Reading a minibinder interface on tRNA pseudouridine synthase B

The surface this binder covers is mostly loop, with a nonpolar patch flanked by an acidic stretch and by a helix that carries both charges. It belongs to tRNA pseudouridine synthase B from the Bacteroidota/Chlorobiota group. The binder is a helical miniprotein of 76 residues.

Target sequence: MLRDLPVVKGKISDEDLKRGAFILIDKPLGWTSFDVVSRIRSVLRKRFDRKNIKVGHGGTLDPLATGLLIVAVGPATKKLASIQADDKEYEGIIRLGAVTPSYDLETEPQDFKPVDHLTEEAIRQAMQSMEGEQEQLPPVYSAVRKGGERLYEKARRGEEVKEIKARKIRVFKFEPLRIHPPELEFKAHVSKGTYIRTLAHDLGQKLGCGAYLASLRRTRSGDFHIGDAQSMDEWFQQNS

Starting binder sequence: MSDFKFPPDFEDLPEDDRRAMRFFFRQFRRTGDPAYAEQLLIFIERRIDPYRGDPHLHRLFRKYLRYFKREIRRRQ

All structures and binding outcomes here are computed predictions, not measurements.

At the start, the binder's second helix lies across the target's nonpolar L29, P63, L64 and L105 and its acidic D62, D104, E106 and E108. The third helix meets target W31, T32 and D35. Each mutant of the binder is compared with the template, meaning the best design so far.

R18H replaces an arginine in the second helix that only grazes target A143. The predicted effect on binding is detrimental, and the template stays. The mutant cannot be placed reliably on the target, and so slight an original contact does not explain the loss.

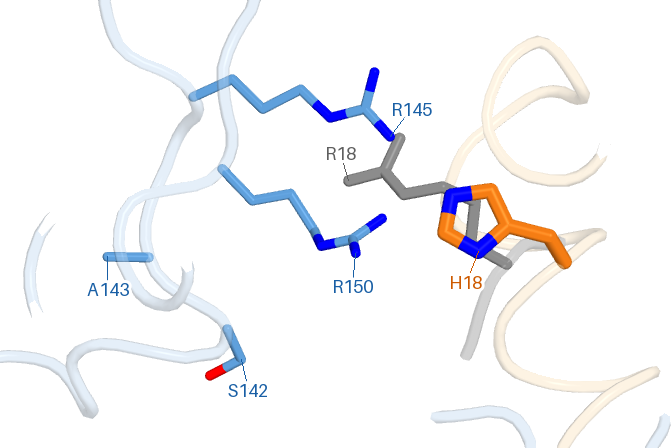
R18H is shown near target A143, R145 and R150, with the old side chain gray, the new one orange and target residues blue. Each close-up shows one of several predicted models, with close polar atoms joined by dashes; the description keeps to bonds found in a majority of the models.

R26F changes a second-helix arginine that hydrogen bonds to the backbone of target E106 and rests against T107 and E108. Think of R26F as a large predicted upgrade to binding, and it enters the template. The phenylalanine gives up the hydrogen bond but still lies against target T107 and E108. A rigid ring may cover their nonpolar portions better than a flexible, charged chain does.

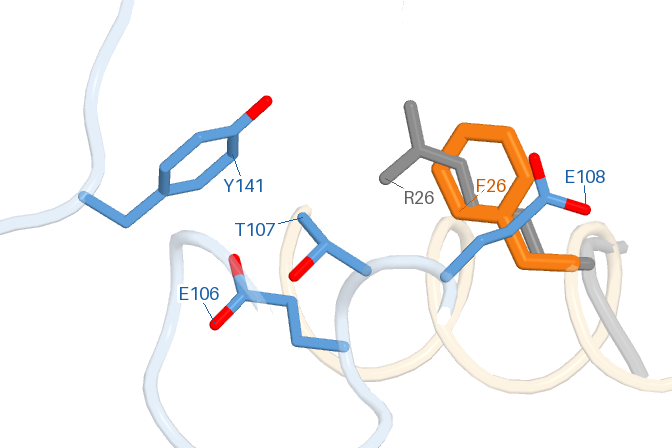
R26F is shown with target E106, T107, E108 and Y141.

P50I replaces a third-helix proline that has no lasting contact with the target. It leaves predicted binding about unchanged and is not kept. The isoleucine finds no steady partner in this template either.

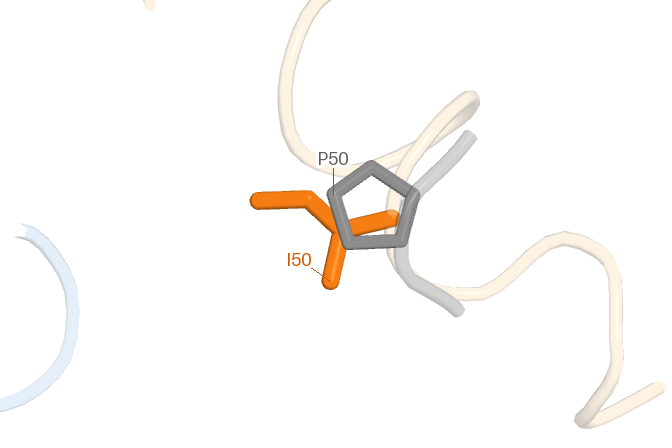
P50I is shown with no target residue close enough to draw.

F23M alters the second-helix ring that sits against target L29, L64 and L105. For F23M, the model expects binding to fall, so phenylalanine stays. Methionine reaches only target L64, and binder D16 loses touch with target P63. The broad ring probably spans this leucine cluster in a way a narrow chain cannot.

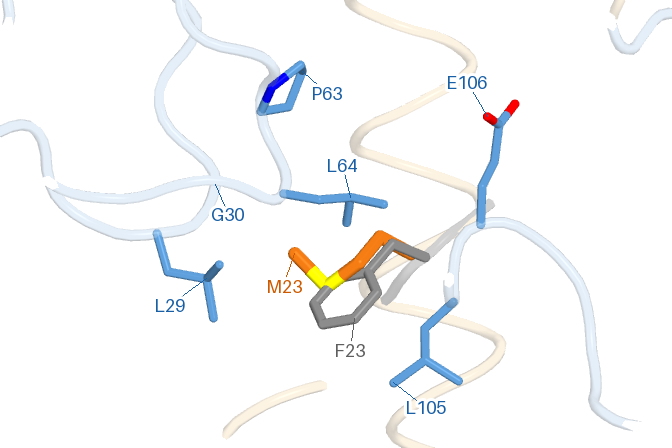
F23M is shown among target L29, P63, L64 and L105.

R19T+F26E changes two second-helix positions. Binder R19 forms salt bridges with target D62, D104 and E106, close to target R197, while binder F26 covers target T107 and E108. The predicted effect on binding is strongly detrimental, and the pair is dropped. No dependable complex emerges. Lost salt bridges and a new carboxylate beside target E108 could both hurt, but this mutant cannot separate them.

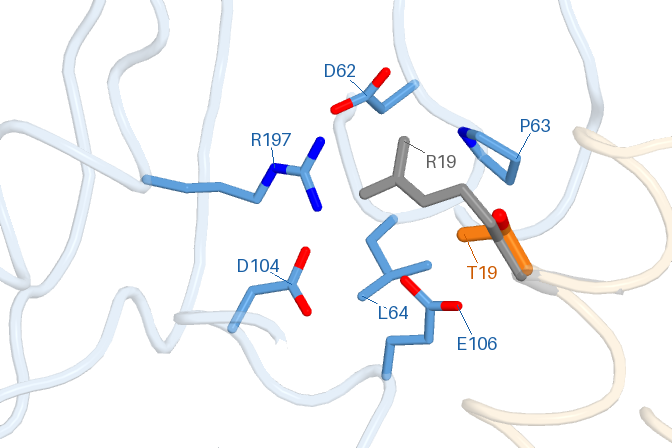
R19T, laid onto the template's pose, is shown with target D62, D104, E106 and R197.

R29L removes a second-helix arginine that pairs with target E108. Think of it as a downgrade to modelled binding, so the template is unchanged. Leucine makes no persistent contact, which suggests that the salt bridge is what makes this position useful.

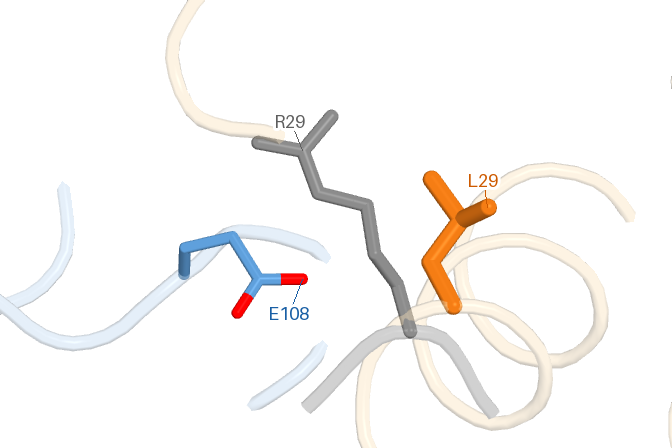
R29L is shown with target E108.

R46V shortens a third-helix arginine that just brushes target W31 in this template. It greatly weakens predicted binding and is discarded. The mutant's placement is uncertain, and that faint contact does not account for so large a loss.

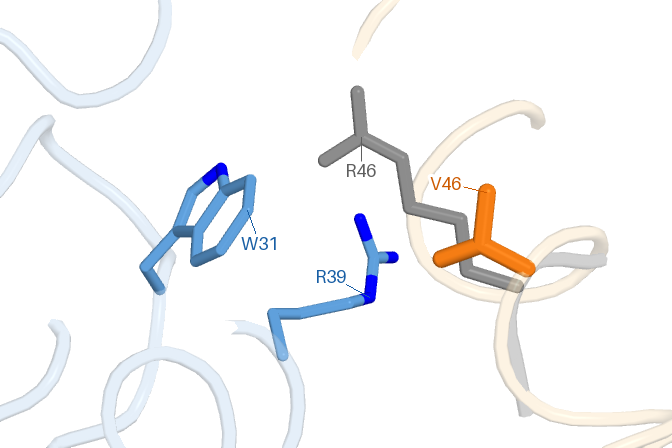
R46V is shown with target W31 and R39.

R19N changes only the arginine that bridges to target D62, D104 and E106. For R19N, the model expects binding to fall sharply, and arginine stays. There is no trustworthy bound structure to inspect, but a short, neutral amide presumably supplies neither the reach nor the charge for this acidic cluster.

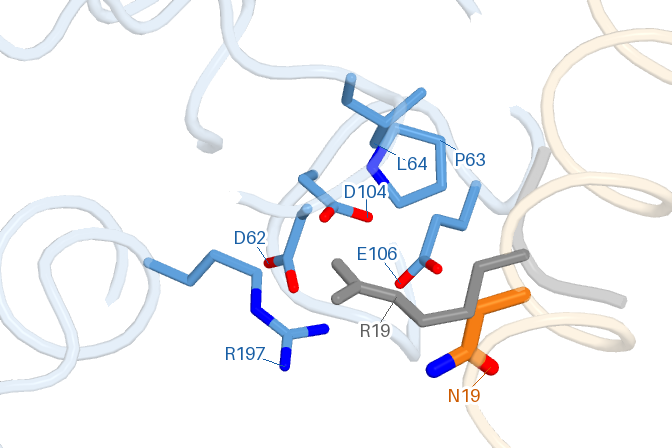
R19N is shown with target D62, D104, E106 and R197.

A20L+R47Q replaces a second-helix alanine touching target P63 and a third-helix arginine paired with target D35. The predicted effect on binding is strongly favorable, and both substitutions join R26F in the template. Leucine reaches target G30 and W31 as well as P63, while glutamine hydrogen bonds to target D35. Binder R46 gains a hydrogen bond to the backbone of target G30, binder R19 shifts its packing from target D62 to P63, and binder D17 comes near the like charge of target D35. Fuller nonpolar packing is a plausible reason for the gain, though neither substitution is tested alone.

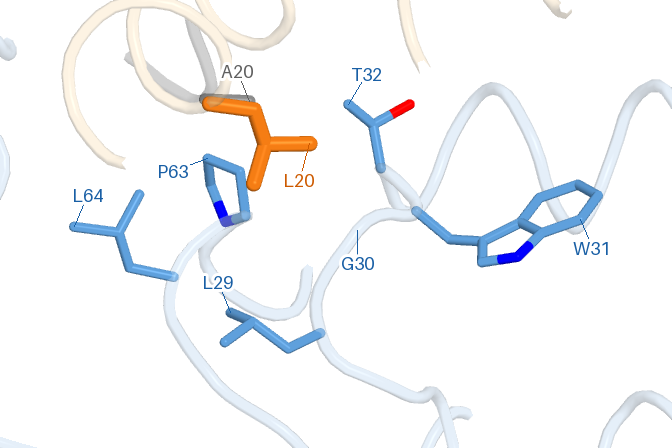
A20L is shown with target G30, W31, P63 and L64.

R22G+F26Y alters a second-helix arginine that leans on and pairs with target E106, along with the ring against target E108. Think of the pair as a large downgrade to predicted binding, and neither is kept. The model settles on no clear arrangement. Glycine removes the charge and may loosen the helix, but the tyrosine hydroxyl could share the blame.

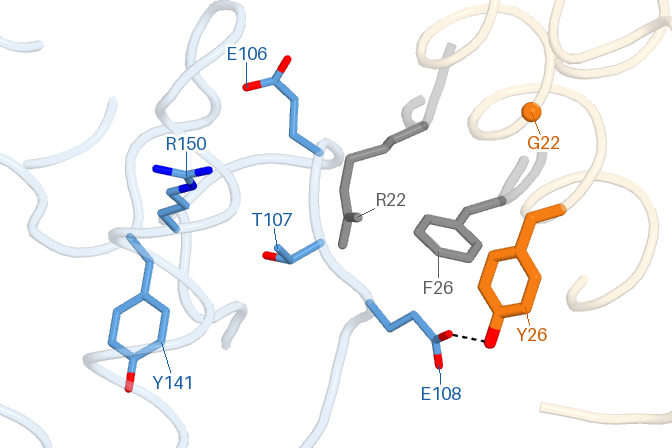
R22G+F26Y is shown with target E106, T107, E108 and Y141.

F23M+R46L changes the ring on target L29, L64 and L105, together with the third-helix arginine that now rests on target W31 and hydrogen bonds to the backbone of target G30. The pair greatly weakens predicted binding and is set aside. The model cannot say with any assurance where this mutant sits. Since F23M alone and R46V each fare poorly in the earlier template, both positions may contribute, though their shares cannot be told apart.

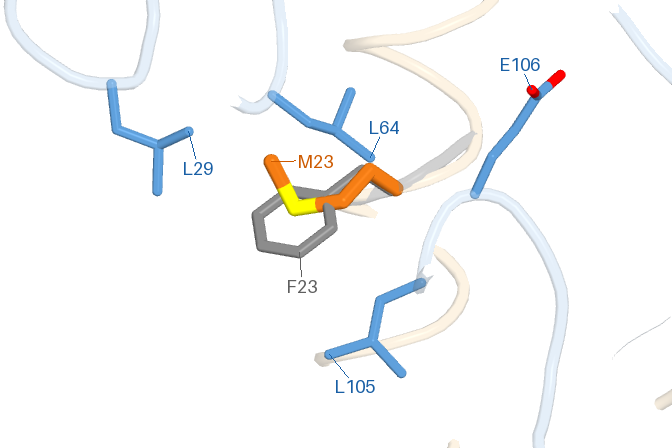
F23M, laid onto the template's pose, is shown with target L29, L64, L105 and E106.

F24N replaces a second-helix ring that contacts target L29 and G30. For F24N, the model expects binding to hold roughly steady, so the template keeps phenylalanine. Asparagine has no lasting partner, but binder F43 meets target T32, binder Y51 meets target F34, and binder R46 pairs with target D35. Binder D17 also moves clear of that aspartate. These shifts may offset the lost packing.

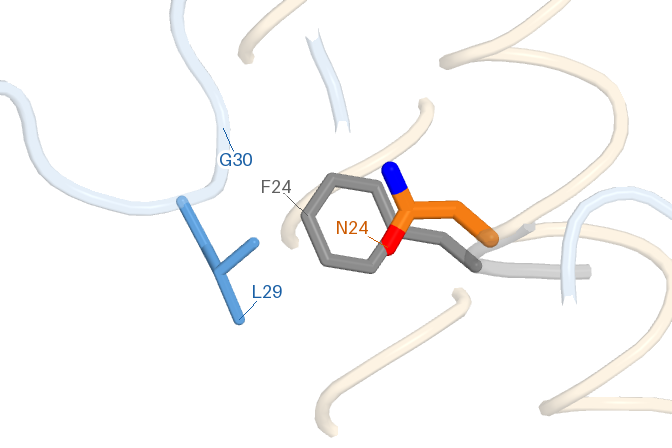
F24N is shown with target L29 and G30.

R22Y puts an aromatic side chain in place of the arginine paired with target E106. The computed effect on binding is strongly detrimental, and the template stands. The mutant has no well-defined position on the target. Since both mutants lacking this arginine fare badly, its charge probably matters more than its bulk.

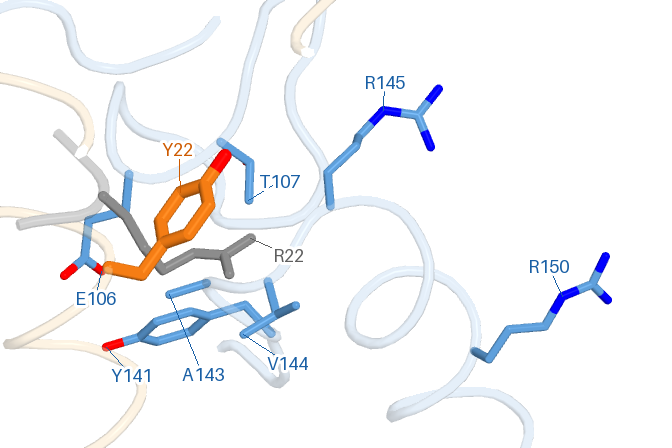
R22Y is shown with target E106, T107 and Y141.

R19Y replaces the arginine that bridges to target D62, D104 and E106 and now also touches P63. Think of R19Y as a downgrade to predicted binding, so it is not carried forward. Tyrosine lies against target P63, L64 and E106 and hydrogen bonds to D104. Its length seems to preserve some of the fit, without making up for the salt bridges.

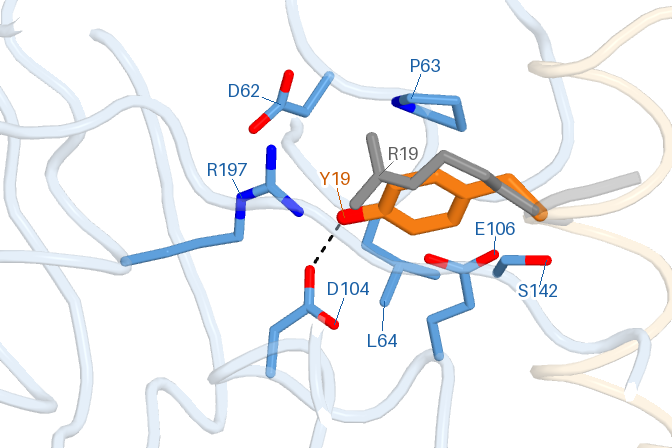
R19Y is shown with target P63, L64, D104 and E106.

P50I is now made in the template carrying A20L+R47Q, where the proline still has no stable target contact. Here it strengthens predicted binding to the target, and it is kept. Isoleucine and binder R46 both pack against target D35, binder L20 reaches target L64, and binder F43 meets target T32. Removing proline may regularize the third helix. Because the same substitution is neutral earlier, the benefit likely depends on how A20L+R47Q seats the binder.

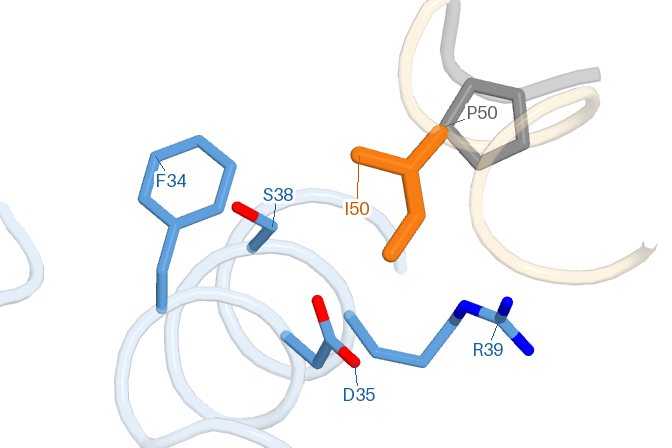
P50I is shown with target F34, D35, S38 and R39.

The best design overall is A20L+R26F+R47Q+P50I. Its predicted binding is far better than that of the start, and its interface is modelled with confidence.

Final binder sequence: MSDFKFPPDFEDLPEDDRRLMRFFFFQFRRTGDPAYAEQLLIFIERQIDIYRGDPHLHRLFRKYLRYFKREIRRRQ

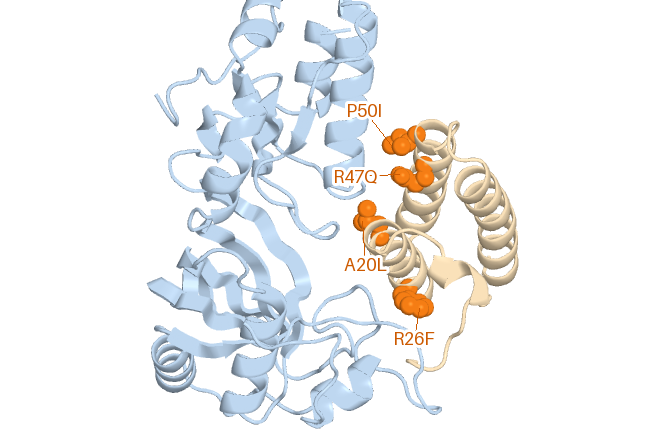
The whole final complex is shown with the target pale blue, the binder pale orange and the side chains that differ from the start as orange spheres.

For this target, the predictions favor arginines facing the acidic loops: binder R19 against target D62, D104 and E106, binder R22 against target E106, and binder R29 against target E108. They also favor broad nonpolar contact from the same helix, with binder F23 on the leucine cluster and binder F26 against target E108. Leucine at binder position 20, beside target W31 and P63, is favored together with glutamine at 47, and in that setting isoleucine at 50 adds packing on target D35.

Binder position 24 tolerates asparagine, whereas binder R18 and R46 are best retained, even though their contacts do not fully explain why. The predictions argue against neutralizing the arginines that face the acidic loops, even with a large aromatic side chain, and against trading the ring at binder position 23 for a slimmer chain.